The target is a thioesterase superfamily protein from Pseudomonadota.

Target sequence: MDLLRKAREEGGTVDLNALIEAIPYAKFLGITVDQKGTEITTVLNFEEKLIGNPVLPALHGGVIGALLEMTAIIQLAYDAKGDALPKPIDITVDYLRSGRPIDTYARARVTKHGRRVANVQVEAWQEDRMKPIAAAHGHFLLAPPPESTQDAAG

Starting binder: GIEKALKEVEYYKNKLMYYLKKYLALPDNDPKKEKIKKIVKKYRDKMQKAAEKLLEILRKSGKKYEGEVMNALIFAFMMLNRVEIWLQ

Predicted structure:
Amino acid sequence: MDLLRKAREEGGTVDLNALIEAIPYAKFLGITVDQKGTEITTVLNFEEKLIGNPVLPALHGGVIGALLEMTAIIQLAYDAKGDALPKPIDITVDYLRSGRPIDTYARARVTKHGRRVANVQVEAWQEDRMKPIAAAHGHFLLAPPPESTQDAAG
Amino acid sequence: GIEKALKEVEYYKNKLMYYLKKYLALPDNDPKKEKIKKIVKKYRDKMQKAAEKLLEILRKSGKKYEGEVMNALIFAFMMLNRVEIWLQ
Repeated sequence: MDLLRKAREEGGTVDLNALIEAIPYAKFLGITVDQKGTEITTVLNFEEKLIGNPVLPALHGGVIGALLEMTAIIQLAYDAKGDALPKPIDITVDYLRSGRPIDTYARARVTKHGRRVANVQVEAWQEDRMKPIAAAHGHFLLAPPPESTQDAAG
Repeated sequence: GIEKALKEVEYYKNKLMYYLKKYLALPDNDPKKEKIKKIVKKYRDKMQKAAEKLLEILRKSGKKYEGEVMNALIFAFMMLNRVEIWLQ
């Protein structure tokens, strides 16, 4: 709750850079946001510590998974009307190819936005958007709407 | 050193997981829920401090990370993020 509220400007717009700067995990991994209008792209800025397999070399799968999950949460937070961040119910990651030791990009698409649950698909890519290195599908529990329908009816 | 700091992260991770499971299993109106929530926050803070300490030790050691230590850091920070969201 506090993270999203602190990132929300007076007009109700979420400052995505402020939001991601307040997430210790994003700072640890070097994840930033590049926003062009309503189009949100997260960036995993390569650092040597992100290498999981030094022989290939390849990025750590857990880091790529974190990028995918965080991207879904950021997209839903951008769309959110309330101040609570969405809660991940599940996320399934498909690792399509090894991540090379270079910058990685990700983008989410909300495939269904129900009242209580959102379905989000996320793809991560490096040099070619059409050849993702990983994809994820997840379900997220949305914050309940403001308490305006709860009365004495119980 | 590194091995002691890693054990500390693992200890608080296990405590955090145990109490988070208890918190989530309680009904929303259970009077014990606020007490368990405070315990979860306590171990969240302790695990965060342990993870940051381990990261600092690794930075001072010249930035050569063993995969197992990096796995523990990734998991710890992912858990911190999820706990924060679940305690909203």

All structures and binding outcomes described here were computed, not measured.

## Variant 1

M78W, I85E and W86F together were predicted to weaken binding, so the starting design remained the incumbent. In its third helix, M78 lay against target Y25, I85 against target L85 and K87, and W86 against target K87. The variant could not be placed reliably on the target. A charge beside target L85 may have been costly, but any of the substitutions could have contributed.

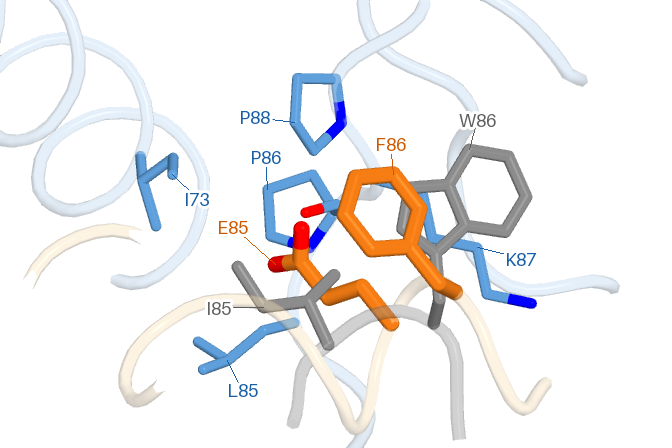
I85E and W86F, laid onto the earlier design's pose near target L85, P86 and K87, with old side chains gray, new ones orange and target residues blue. Dashes in these pictures mark polar contacts in a single prediction; the description keeps to bonds found in a majority of the models.

## Variant 2

The calculation disfavored L73E with Q88E. Binder L73 had rested on target F28, while the terminal Q88 touched target M1, A84 and L85 and hydrogen-bonded to the L85 backbone. No dependable binding mode emerged. Glutamate is a poor partner for an aromatic face and lacks glutamine's side-chain hydrogen-bond donor, so either substitution could have hurt.

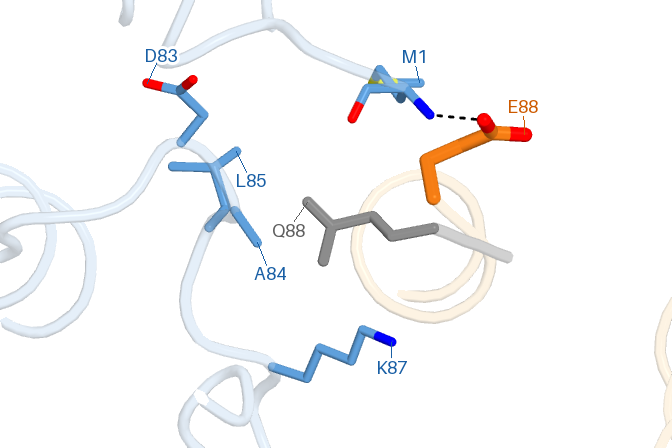
Q88E beside target M1, A84, L85 and K87.

## Variant 3

L55E, N71H and N81Y gave what was expected to be a stronger binder, and it became the incumbent. In helix 3, N81 had only grazed target I23 and I73, whereas Y81 packed against both and against target Y25 and L85. Filling this hydrophobic patch was a plausible source of the gain, though it was not tested alone.

E55, in helix 2, kept the contact with target F28. H71 lost the asparagine's hydrogen bond to target H60, and binder Q88 lost its bond to the target backbone.

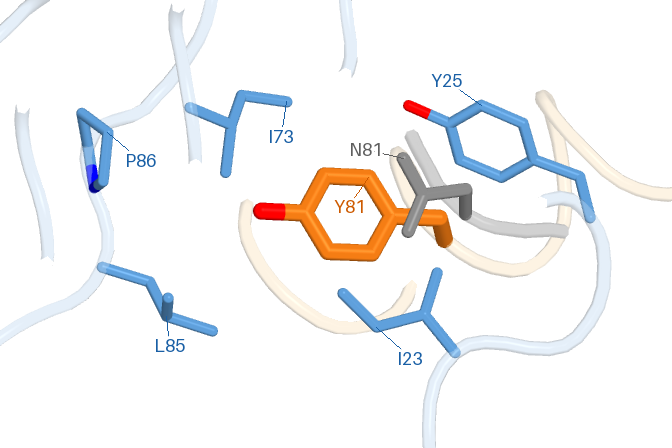
N81Y among target I23, Y25, I73 and L85.

## Variant 4

K63S and M70S were predicted to weaken binding. Binder position 63, in a loop, made no lasting target contact with either side chain. Binder M70, in helix 3, had reached target F28, K49, L50 and H60, and serine replaced all that packing with a hydrogen bond to the K49 backbone. The bond probably could not repay the lost nonpolar surface.

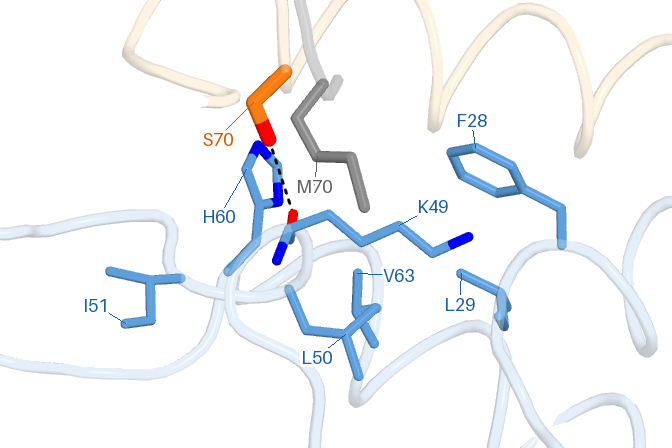
M70S near target F28, K49, L50 and H60.

## Variant 5

L73Y with W86S was strongly disfavored by the calculation. In the incumbent, L73 contacted target F28, and W86 lay on target K87 and L141. The model found no convincing placement for the variant. Serine offers little of tryptophan's broad surface, and tyrosine may have fitted poorly in place of leucine, but these effects could not be separated.

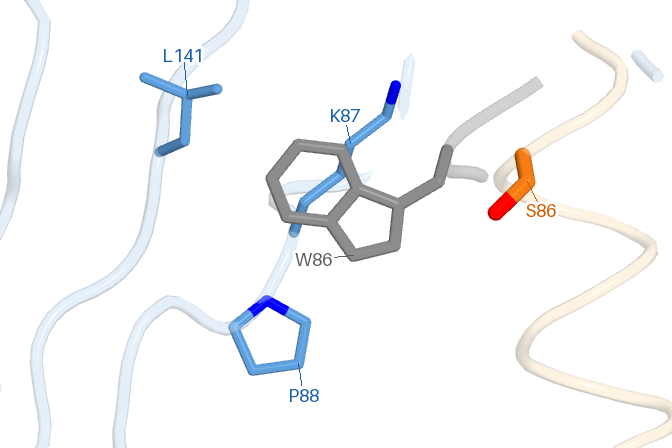
W86S beside target K87, P88 and L141.

## Variant 6

The pair M78F and E84D, both in helix 3, was predicted to strengthen binding and was carried forward. F78 met target Y25 as methionine had, now ring against ring. The shorter D84 gave up packing on target M1 and L3, merely brushing M1.

Nearby, binder Y81 left target I23, gained contacts with target E69 and M70, and hydrogen-bonded to E69. Binder M70 lost touch with target L50 and H60. The benefit may have come partly from the resettling of Y81.

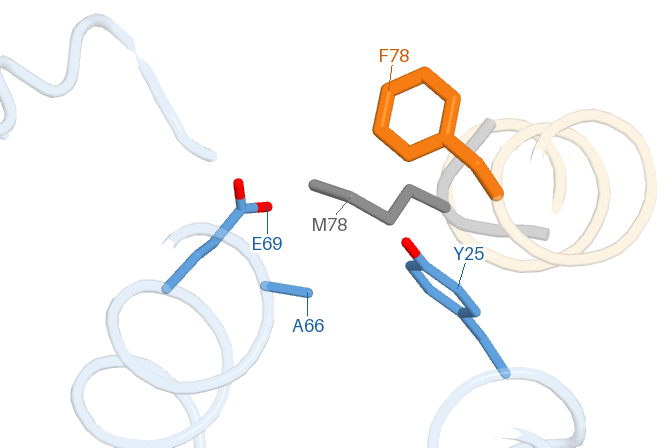
M78F near target Y25, A66 and E69.

## Variant 7

With E55F, F77L and D84Y, the design was expected to be a much weaker binder. F77, in helix 3, had spanned target P24, Y25 and F28, and leucine no longer reached P24. F55 stayed on target F28 but could not keep the salt bridge E55 had formed with target K49. Y84 touched target L3.

The binder also shifted, with F78 moving from target Y25 to A66. Shrinking residue 77 may have unseated the helix, although the other substitutions could share the blame.

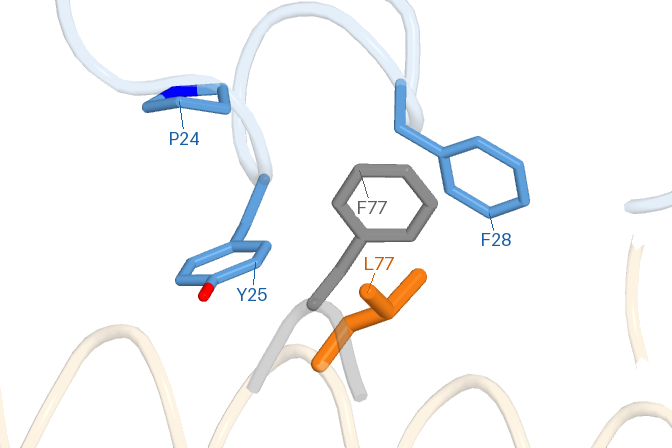
F77L against target P24, Y25 and F28.

## Variant 8

The calculation favored M70Y with L80I, making this the new incumbent. Y70 packed on target K49, whose long aliphatic stem suits an aromatic ring, though it lacked methionine's contact with target F28. Further along helix 3, I80 settled against target P24, which leucine had scarcely reached. Binder H71 also gained packing on target H60. Closer fit at these sites may together have explained the improvement.

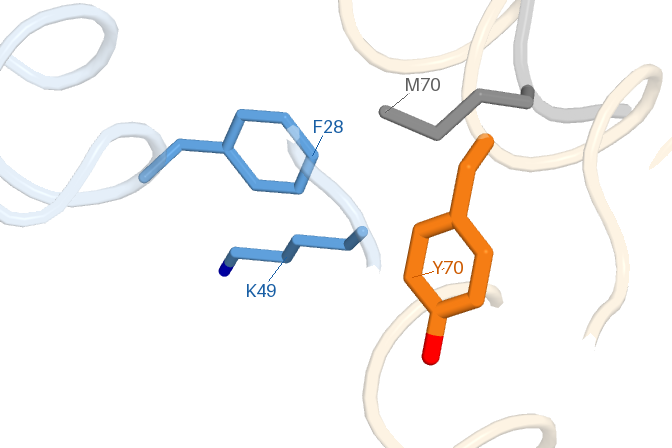
M70Y beside target F28 and K49.

## Variant 9

K41R, E55L and L73F were predicted to weaken binding sharply. R41, in helix 2, only skimmed target M1. L55 and F73 both remained on target F28, but the salt bridge to target K49 disappeared. Binder Y65 joined them at F28, while H71 and I74 lost their packing on target H60. A larger residue 73 might have disturbed the fit, though the contacts did not clearly account for so large a drop.

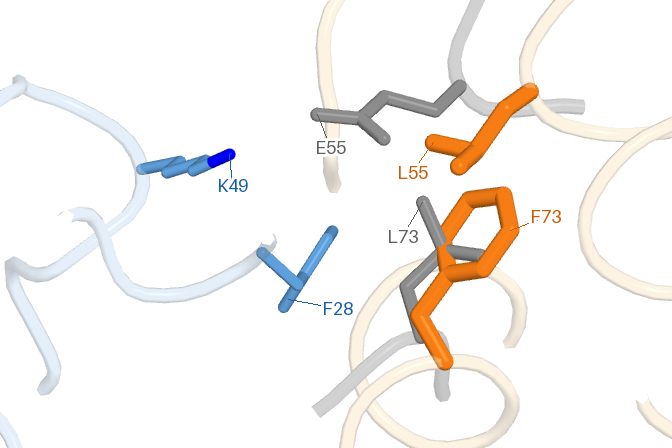
E55L and L73F near target F28 and K49.

## Variant 10

A much weaker binder was expected from E55K with F77A, and no reliable pose was obtained. Alanine removed the ring that had bridged target P24, Y25 and F28, while lysine put a positive charge where glutamate had paired with target K49. Both were plausible liabilities. As in variant 7, a smaller residue 77 accompanied a large loss, but again position 55 had changed too.

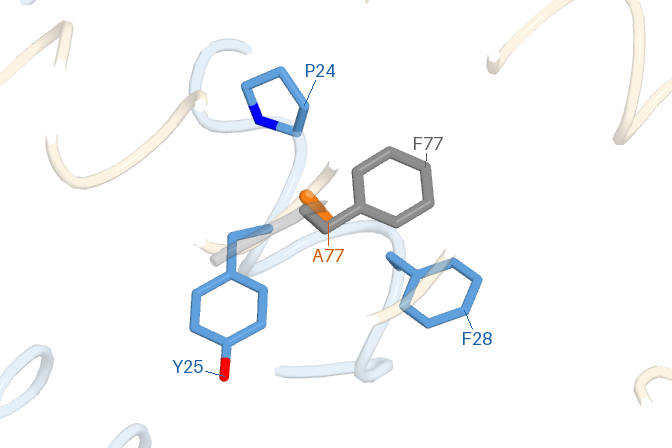
F77A beside target P24, Y25 and F28.

## Variant 11

Y70T and Q88E were disfavored by the calculation. Threonine hardly reached target K49, on which the tyrosine had rested. In the incumbent, Q88 again packed on target A84 and L85 and hydrogen-bonded to the L85 backbone. E88 exchanged these for contact with target M1 and a hydrogen bond from its own backbone to target K87. Lost packing at both sites probably outweighed the new contacts.

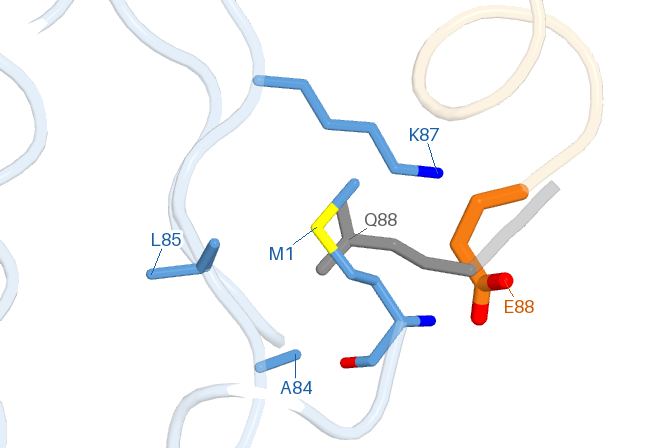
Q88E among target M1, A84, L85 and K87.

## Variant 12

E55Q, Y70F and F78Y left predicted binding about the same, and the incumbent stayed. Q55 kept target F28 without the salt bridge, F70 contacted target F28, K49 and H60, and Y78 remained on target Y25. Binder W86 gained contact with target K87, while H71 and I74 lost theirs with target H60. Unless gains masked losses, neither the salt bridge nor the hydroxyl at position 70 was essential.

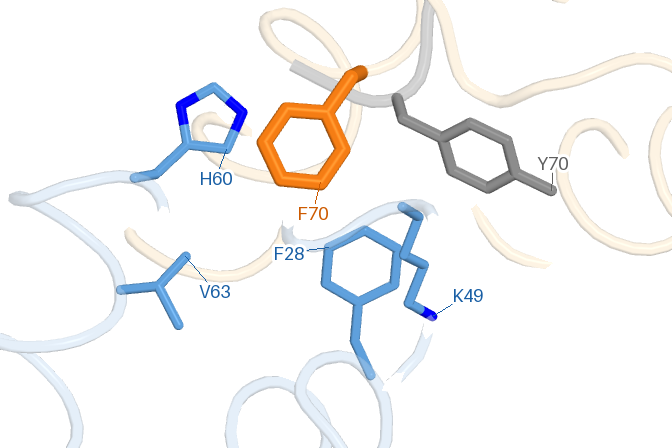
Y70F among target F28, K49, H60 and V63.

## Variant 13

Y70N combined with L73V was predicted to weaken binding. Like serine earlier, N70 hydrogen-bonded to the backbone of target K49 instead of packing on that residue. V73 still touched target F28, with a shorter side chain. Small polar residues at binder position 70 had consistently accompanied losses, suggesting a need for bulk, although each came with another substitution.

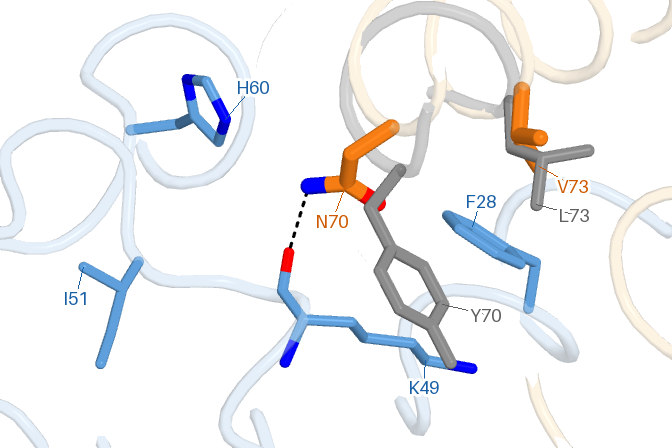
Y70N and L73V near target F28, K49, I51 and H60.

## Variant 14

The calculation was essentially indifferent to F78L with L87F, and neither was kept. L78 packed on target Y25 as phenylalanine had, suggesting that this contact needed nonpolar surface more than a ring. Binder position 87, near the end of helix 3, went from no persistent contact to a glancing one with target M1.

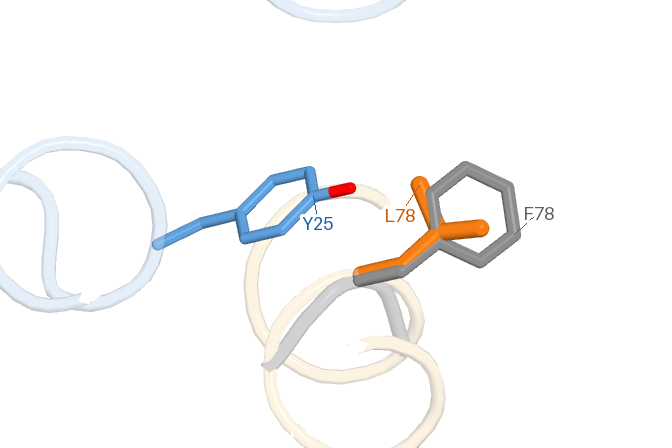
F78L beside target Y25.

## Variant 15

E55W and H71F were predicted to strengthen binding, and both were adopted. W55 offered target F28 a broad aromatic surface in place of a glutamate, giving up the salt bridge to target K49. F71 kept histidine's packing on target G52 and H60 but not its hydrogen bond to the backbone of target I51. Binder I80 lost contact with target P24.

No new partners appeared, so better nonpolar burial was only a possible explanation. Phenylalanine and leucine at position 55 had appeared in heavily disfavored variants, so hydrophobicity there was no guarantee.

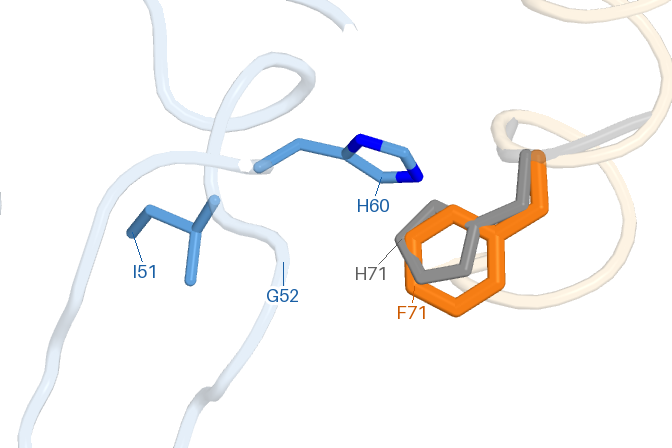
H71F near target I51, G52 and H60.

## What the predictions favor

Variant 15 was the best design overall, with a confidently modelled interface and much stronger predicted binding than the start. It differed by L55W, M70Y, N71F, M78F, L80I, N81Y and E84D.

Final binder: GIEKALKEVEYYKNKLMYYLKKYLALPDNDPKKEKIKKIVKKYRDKMQKAAEKLWEILRKSGKKYEGEVYFALIFAFFMIYRVDIWLQ

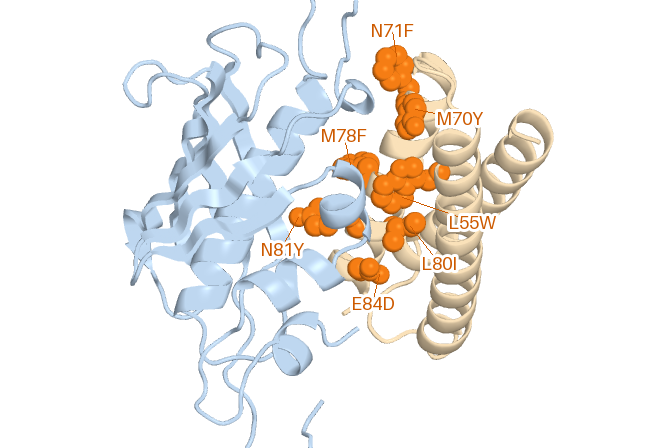
The final complex, with the target pale blue, the binder pale orange and side chains that differ from the start as orange spheres.

The predictions favored a largely nonpolar face on helix 3, covering target P24, Y25 and F28. Binder F77 spanned all three, while W55, Y70, L73 and I74 gathered around F28. On one side, they favored a large residue at binder position 70 against target K49, and F71 against target G52 and H60. On the other, phenylalanine, tyrosine or leucine suited position 78 against target Y25, and Y81 combined packing with a hydrogen bond to target E69. Binder I85 and Q88 held the far end at target L85, with glutamine bonding to its backbone.

Since substitutions always came in groups, the cautions are inferences. The predictions argued against shrinking binder F77, replacing L73 with charged, aromatic or smaller residues, and putting small polar residues at position 70. Variants that replaced W86, or placed glutamate at 85 or 88, were also disfavored. Broad, well-fitted packing generally fared better in the calculations than an extra hydrogen bond gained at its expense.